Fitting a helical minibinder to a CsgD family regulator

A partly nonpolar protein surface poses a problem of balance: a binder must cover the greasy side chains without stranding the polar and charged groups among them away from water. Here that surface belongs to a DNA-binding CsgD family transcriptional regulator from Sphingomonas, and the binder is an 85-residue minibinder. Every structure is modelled, and every verdict on binding is a prediction drawn from that model rather than a measurement.

The target sequence, possibly a single domain of the protein: MSVHLTDREREVLGLVVDGLSSKQVAMALSISPRTVEGHIEHLRLKLGAANRCHMVFIATSLGLLKR

The starting binder: SDKAKVALLLENIVKVRAIVKKGDGDPKGLKDALFEIFEILREFKDKHPDLVKKITSLLEQVVVNNDEEKAEEAIEAARELMEKV

Predicted starting complex, target first:
């Protein structure tokens, strides 16, 4: 199965899997927390993730993360 | 060596079990353990596809359901892989 992420989605995903909160992600990317929450929800839907650990699992298994 | 890689696979499966059991305590540790697991599994995907698929499926159930029995089954599947390499 193949999943395509936008550049912004990939940035948000990387920070979320490293443990940053939505507020921390918003600060790091200079966007609003509401915008970050929208990206996270879209990521959860695109990945079919049941929870955060599952999101990390899916992202890693599909090679969507650096290193 | 292949045996050393499968030993590292086993070690990281045990780490995933511990992190998931603890709850949401170590997202970076989970990421690091899973990265190592999938790098190793990709190396054995062609020669041992059924065991690779079984380990992957069991680990998914561990992270979805916090299922300790599936974690034990994943460990046993990795031990079976150890015997074959």
């Amino acid at each position: 199965m193949s999943v395509h992420l936008t550049d912004r989605e990939r940035e948000v995903l990387g920070l979320v899997v490293d443990g940053l909160s939505s507020k921390q992600v918003a600060m790091a990317l200079s966007i609003s927390p509401r915008t970050v929450e929208g990206h996270i929800e879209h990521l959860r839907l695109k990945l079919g993730a049941a929870n955060r650990c599952h999101m990390v699992f899916i992202a890693t298994s599909l090679g969507l993360l650096k290193r | 060596s292949d045996k050393a890689k499968v030993a590292l696979l086993l070690e990281n499966i045990v780490k995933v079990r511990a992190i998931v059991k603890k709850g949401d305590g170590d997202p970076k540790g989970l990421k690091d353990a899973l990265f190592e697991i999938f790098e190793i599994l990709r190396e054995f995907k062609d020669k041992h596809p059924d065991l690779v698929k079984k380990i992957t499926s069991l680990l998914e159930q561990v992270v979805v359901n916090n299922d300790e029995e599936k974690a034990e089954e994943a460990i046993e599947a990795a031990r079976e892989l150890m015997e074959k390499v």

Binder helix 2 lays L30, L34, F35 and F38 along a patch that includes target C53, V56, F57 and T60, while binder K31 forms a salt bridge with target D18. From helix 3, E60, V63 and V64 meet the region around target N51 and H54. A script chooses the mutations, and each mutant is built on and compared with the best design so far, the incumbent.

With F35L in helix 2, predicted binding holds steady. Phenylalanine lies against target T60, L65, K66 and R67, whereas the smaller leucine keeps only T60 and R67. The extra reach of the ring appears dispensable, but a tie leaves the starting design as the incumbent.

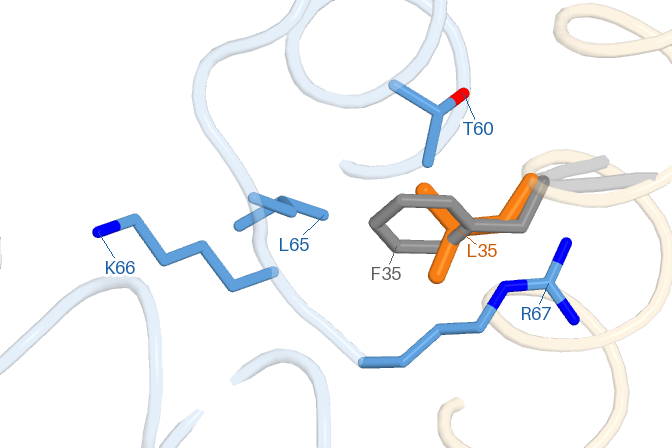
F35L, with the old side chain in gray, the new one in orange, and target T60, L65, K66 and R67 in blue. Throughout, dashed lines are the polar contacts of just the one model drawn; a bond that most other predictions lack is treated as absent in the text.

As long as it carries E60S in helix 3, the binder is expected to underperform the incumbent. Glutamate hydrogen-bonds to target H54 and rests against both H54 and F57. Serine retains only the F57 contact, probably because it is too short to reach the histidine. E60 stays.

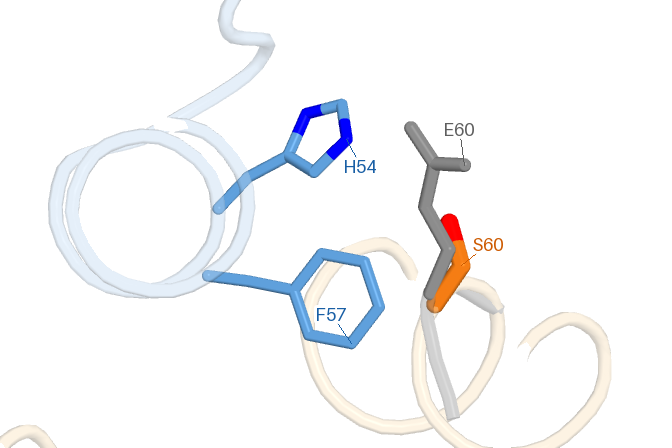
E60S beside target H54 and F57.

Note that E60F with V64N, both in helix 3, is expected to weaken the complex greatly. In the incumbent, both original side chains touch target H54, and V64 makes a backbone hydrogen bond to target N51. Phenylalanine cannot replace the hydrogen bond from E60, but the mutant has no reliable modelled placement, so the cause is uncertain. Neither mutation is kept.

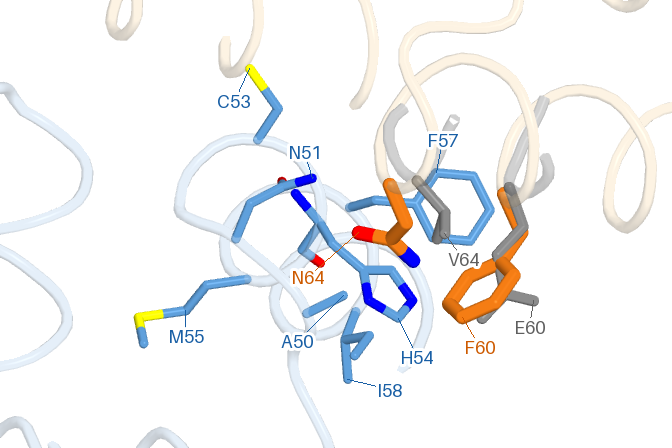
E60F and V64N laid onto the earlier design's pose, near target N51, C53, H54 and F57.

For mutant F35H, predicted affinity is lower than the incumbent's. Histidine keeps target R67 but gives up T60, L65 and K66, and new contacts from binder P27 and K28 around target V17 do not compensate. Since leucine is tolerated, position 35 seems to need nonpolar contact with T60 more than it needs a ring.

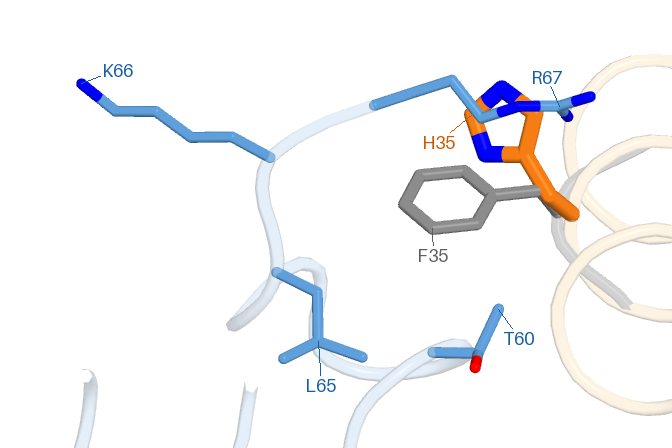
F35H among target T60, L65, K66 and R67.

With T56I in helix 3, modelled binding is about the same. Threonine and isoleucine alike only graze target F57, so the added nonpolar surface probably has little to cover. Binder P27 and K31 pick up contacts with target V17 and L65, respectively, without evident benefit. T56 stays.

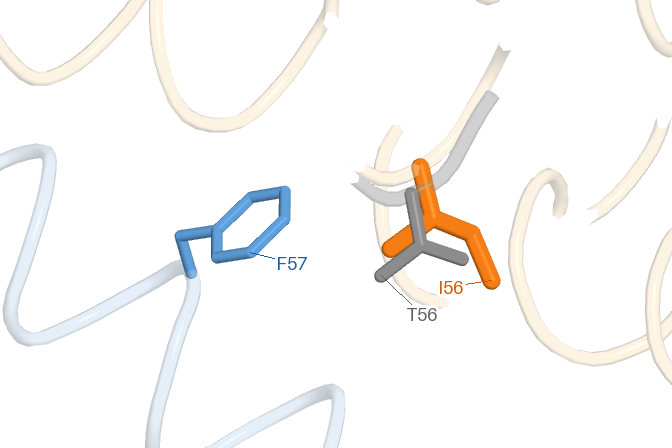
T56I near target F57.

When F35Q and V63Y are included together, the binder is predicted to fall far below the incumbent. The pair replaces the ring against target T60 with a polar amide, and the compact valine against target C53, H54 and F57 with a bulky ring. Lost nonpolar contact and crowding are both plausible, but no trustworthy bound arrangement emerges to distinguish them.

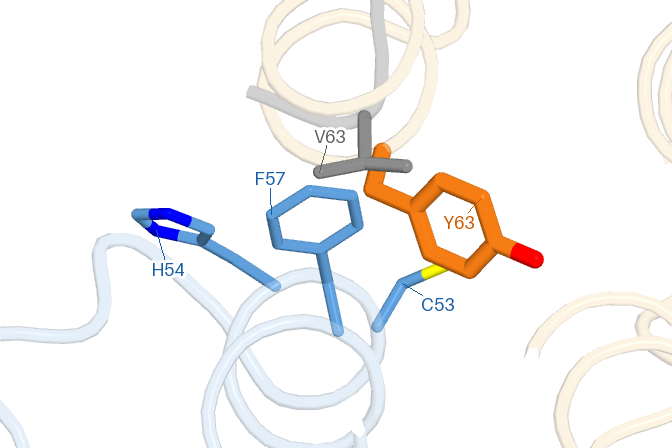
V63Y beside target C53, H54 and F57.

Note that L34F, in helix 2, is expected to strengthen the complex greatly. Leucine touches target V56, F57 and T60. Phenylalanine keeps F57 and T60, and binder L59 now also settles against F57. The larger ring probably fills the space beside the target's own ring more snugly, which would outweigh the loss of V56. This mutant becomes the incumbent.

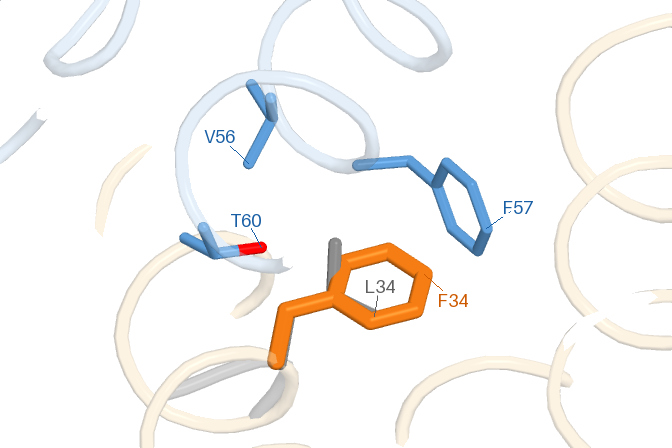
L34F with target V56, F57 and T60.

For the helix 2 mutant P27T with L30A, predicted affinity is lower. Proline in the incumbent touches target G19 and R52, while threonine hydrogen-bonds to the backbone of target V16 and G19 and contacts V17, R52 and V56. Alanine, however, hardly reaches target C53 and V56, which leucine covers, and binder L59 leaves target F57. Lost packing may outweigh the new hydrogen bonds, though neither mutation is tested alone. Both are dropped.

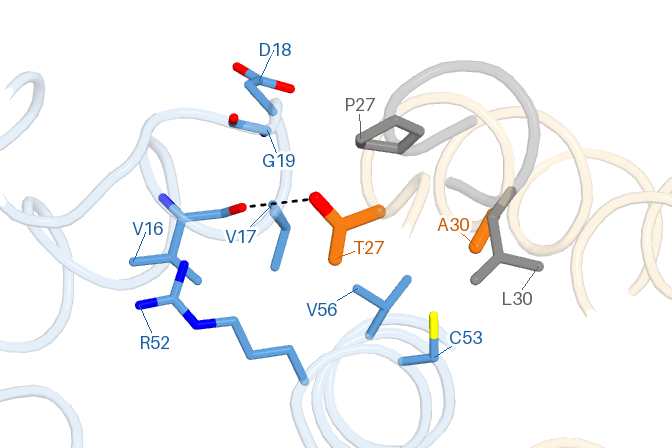
P27T and L30A near target V16, V17, G19, R52, C53 and V56.

With F34T and E60W, predicted binding weakens sharply. The pair removes both the ring against target F57 and T60 and the glutamate that bonds to target H54. The mutant cannot be placed on the target with confidence, so its contacts offer no way to divide the blame.

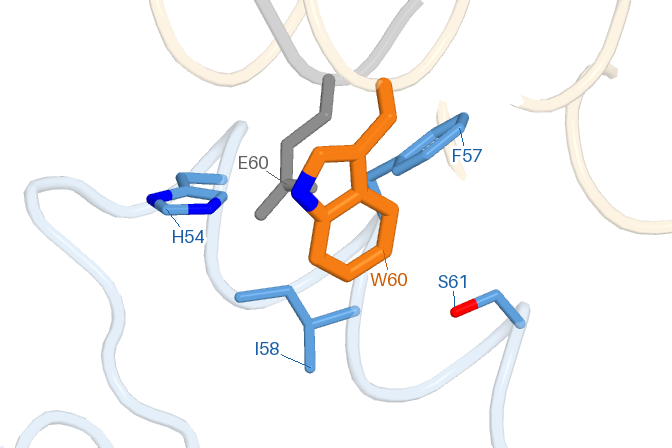
E60W near target H54, F57, I58 and S61.

As long as E60Q is the only change, the binder is expected to track the incumbent closely. Glutamine preserves the hydrogen bond to target H54 and the packing against H54 and F57. Set beside serine, this suggests that length and hydrogen bonding matter more here than charge. The incumbent keeps E60.

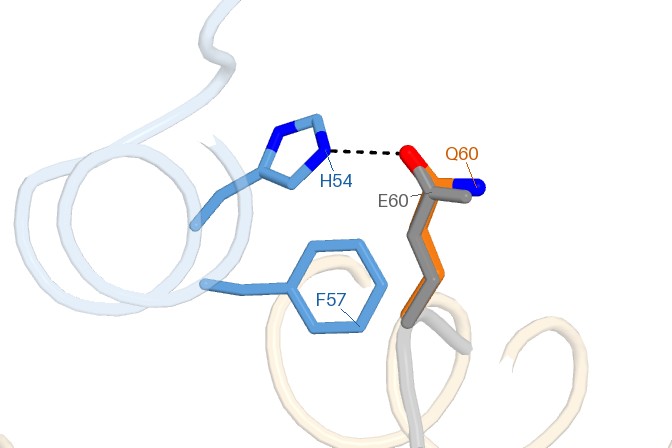
E60Q beside target H54 and F57.

Note that E39S, in helix 2, is expected to weaken the complex. Glutamate only brushes target R67, and serine makes no lasting target contact. However, the salt bridge from binder E36 to R67 also disappears. A peripheral acid may therefore help by holding the arginine in a favorable, negatively charged neighborhood. E39 stays.

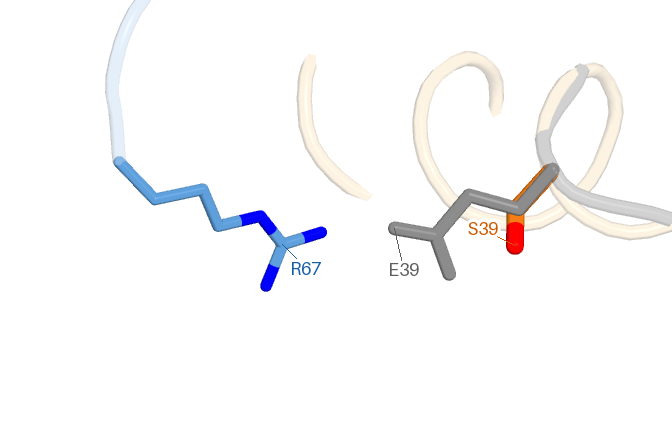
E39S near target R67.

For mutant F34A, computed affinity is far lower than the incumbent's. Alanine still touches target T60 but no longer reaches F57. A methyl group presumably leaves a hollow where the ring sat, consistent with a need for nonpolar bulk here.

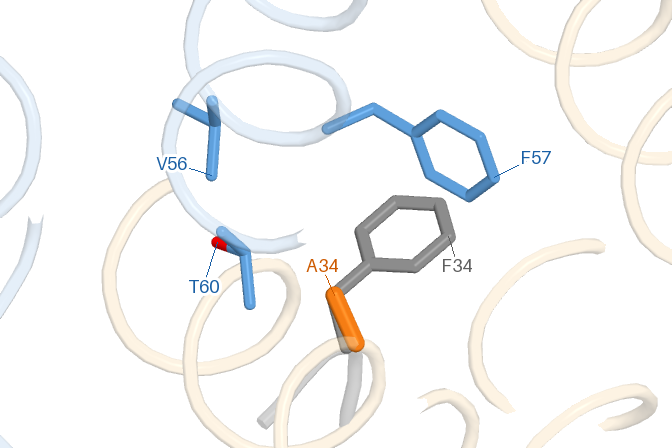
F34A with target V56, F57 and T60.

With F34Y, predicted binding drops steeply. Tyrosine touches target F57 and T60 just as phenylalanine does, although binder L30 loses target V56. These contacts hardly explain so large a change. Perhaps the added hydroxyl crowds the site or is buried without a partner. F34 stays.

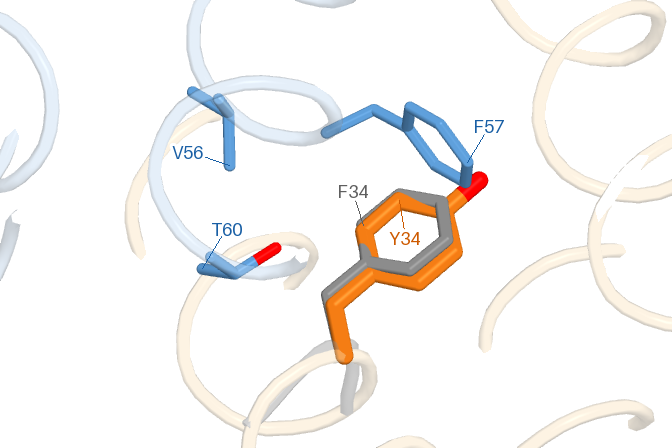
F34Y with target V56, F57 and T60.

When it carries F35L and V63L, the binder is expected to trail the incumbent by a wide margin. L35 gives up target L65, while L63 keeps the backbone hydrogen bond to target N51 but loses H54. Binder L30 and L59 also lose target V56 and F57, respectively. Because F35L alone is neutral in the starting design, suspicion falls on the longer side chain at 63, but that remains an inference.

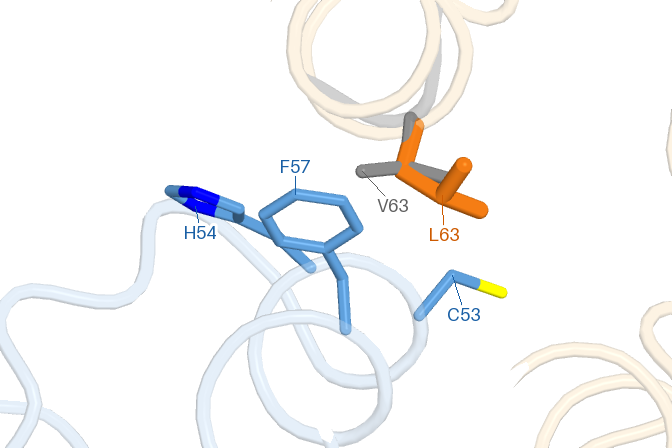
V63L beside target C53, H54 and F57.

Note that F38Y, in helix 2, is expected to weaken the complex severely. Either ring lies against target F57, T60 and S61, but with tyrosine, binder L30 parts from target V56 and binder L59 from target F57. As at position 34, accommodating a hydroxyl may disturb the surrounding fit. F38 stays.

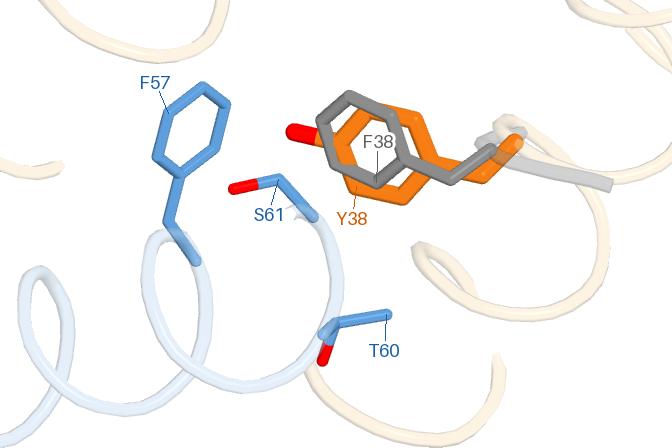
F38Y with target F57, T60 and S61.

For the mutant combining P27L and F35L, predicted affinity is higher. Where proline touches target G19 and R52, L27 spreads over V16, V17, R52, C53 and V56, covering the valine that binder L30 now releases. L35 keeps target T60 and R67 but loses L65. Binder K28 gains a backbone-to-backbone hydrogen bond with target V17, and binder K31 bonds to the backbone of target K66. Broader nonpolar cover by L27 is a plausible cause, though P27L is never tested alone. Both mutations are carried forward.

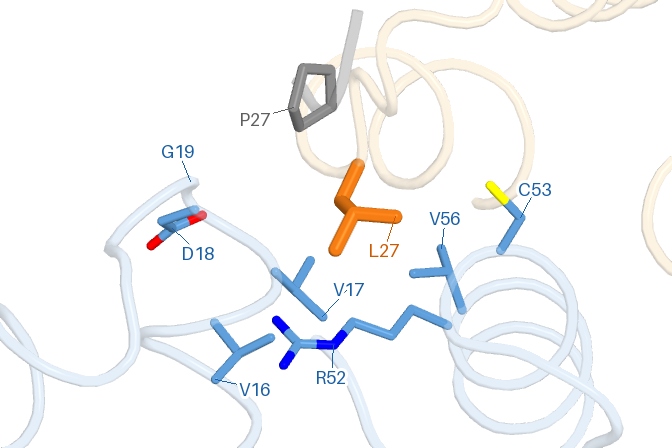
P27L near target V16, V17, G19, R52, C53 and V56.

The best design overall thus carries P27L, L34F and L35 in place of F35. Its interface is modelled with confidence, and it is predicted to bind far better than the start.

Its sequence: SDKAKVALLLENIVKVRAIVKKGDGDLKGLKDAFLEIFEILREFKDKHPDLVKKITSLLEQVVVNNDEEKAEEAIEAARELMEKV

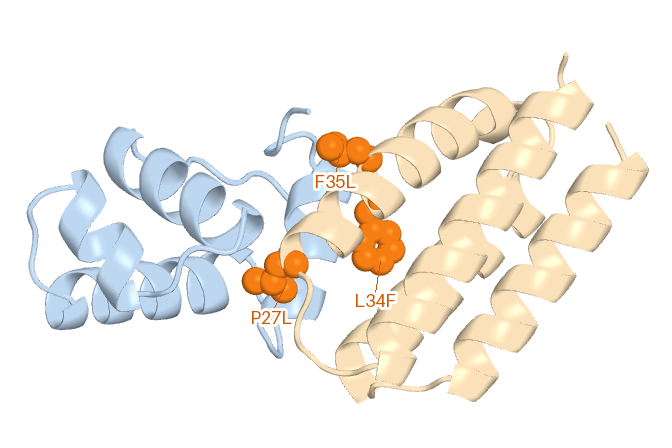
The final complex, with the target in pale blue, the binder in pale orange and the side chains that differ from the start as orange spheres.

For this target, the predictions favor a nonpolar center, with phenylalanines at binder positions 34 and 38 against target F57 and T60. Position 35 accepts leucine or phenylalanine, and leucine at 27, in combination with L35, extends the cover toward target V16 and V17. L30, V63 and V64 are worth retaining, although the evidence comes only from paired mutations.

Around that center, the predictions favor a long hydrogen-bonding side chain, glutamate or glutamine, at binder position 60 for target H54, and the acids E36 and E39 near target R67, both of which form salt bridges with it in the final model. They argue against tyrosine at 34 or 38, alanine at 34, histidine at 35, serine at 39 or 60 and, more tentatively, side chains larger than valine at 63.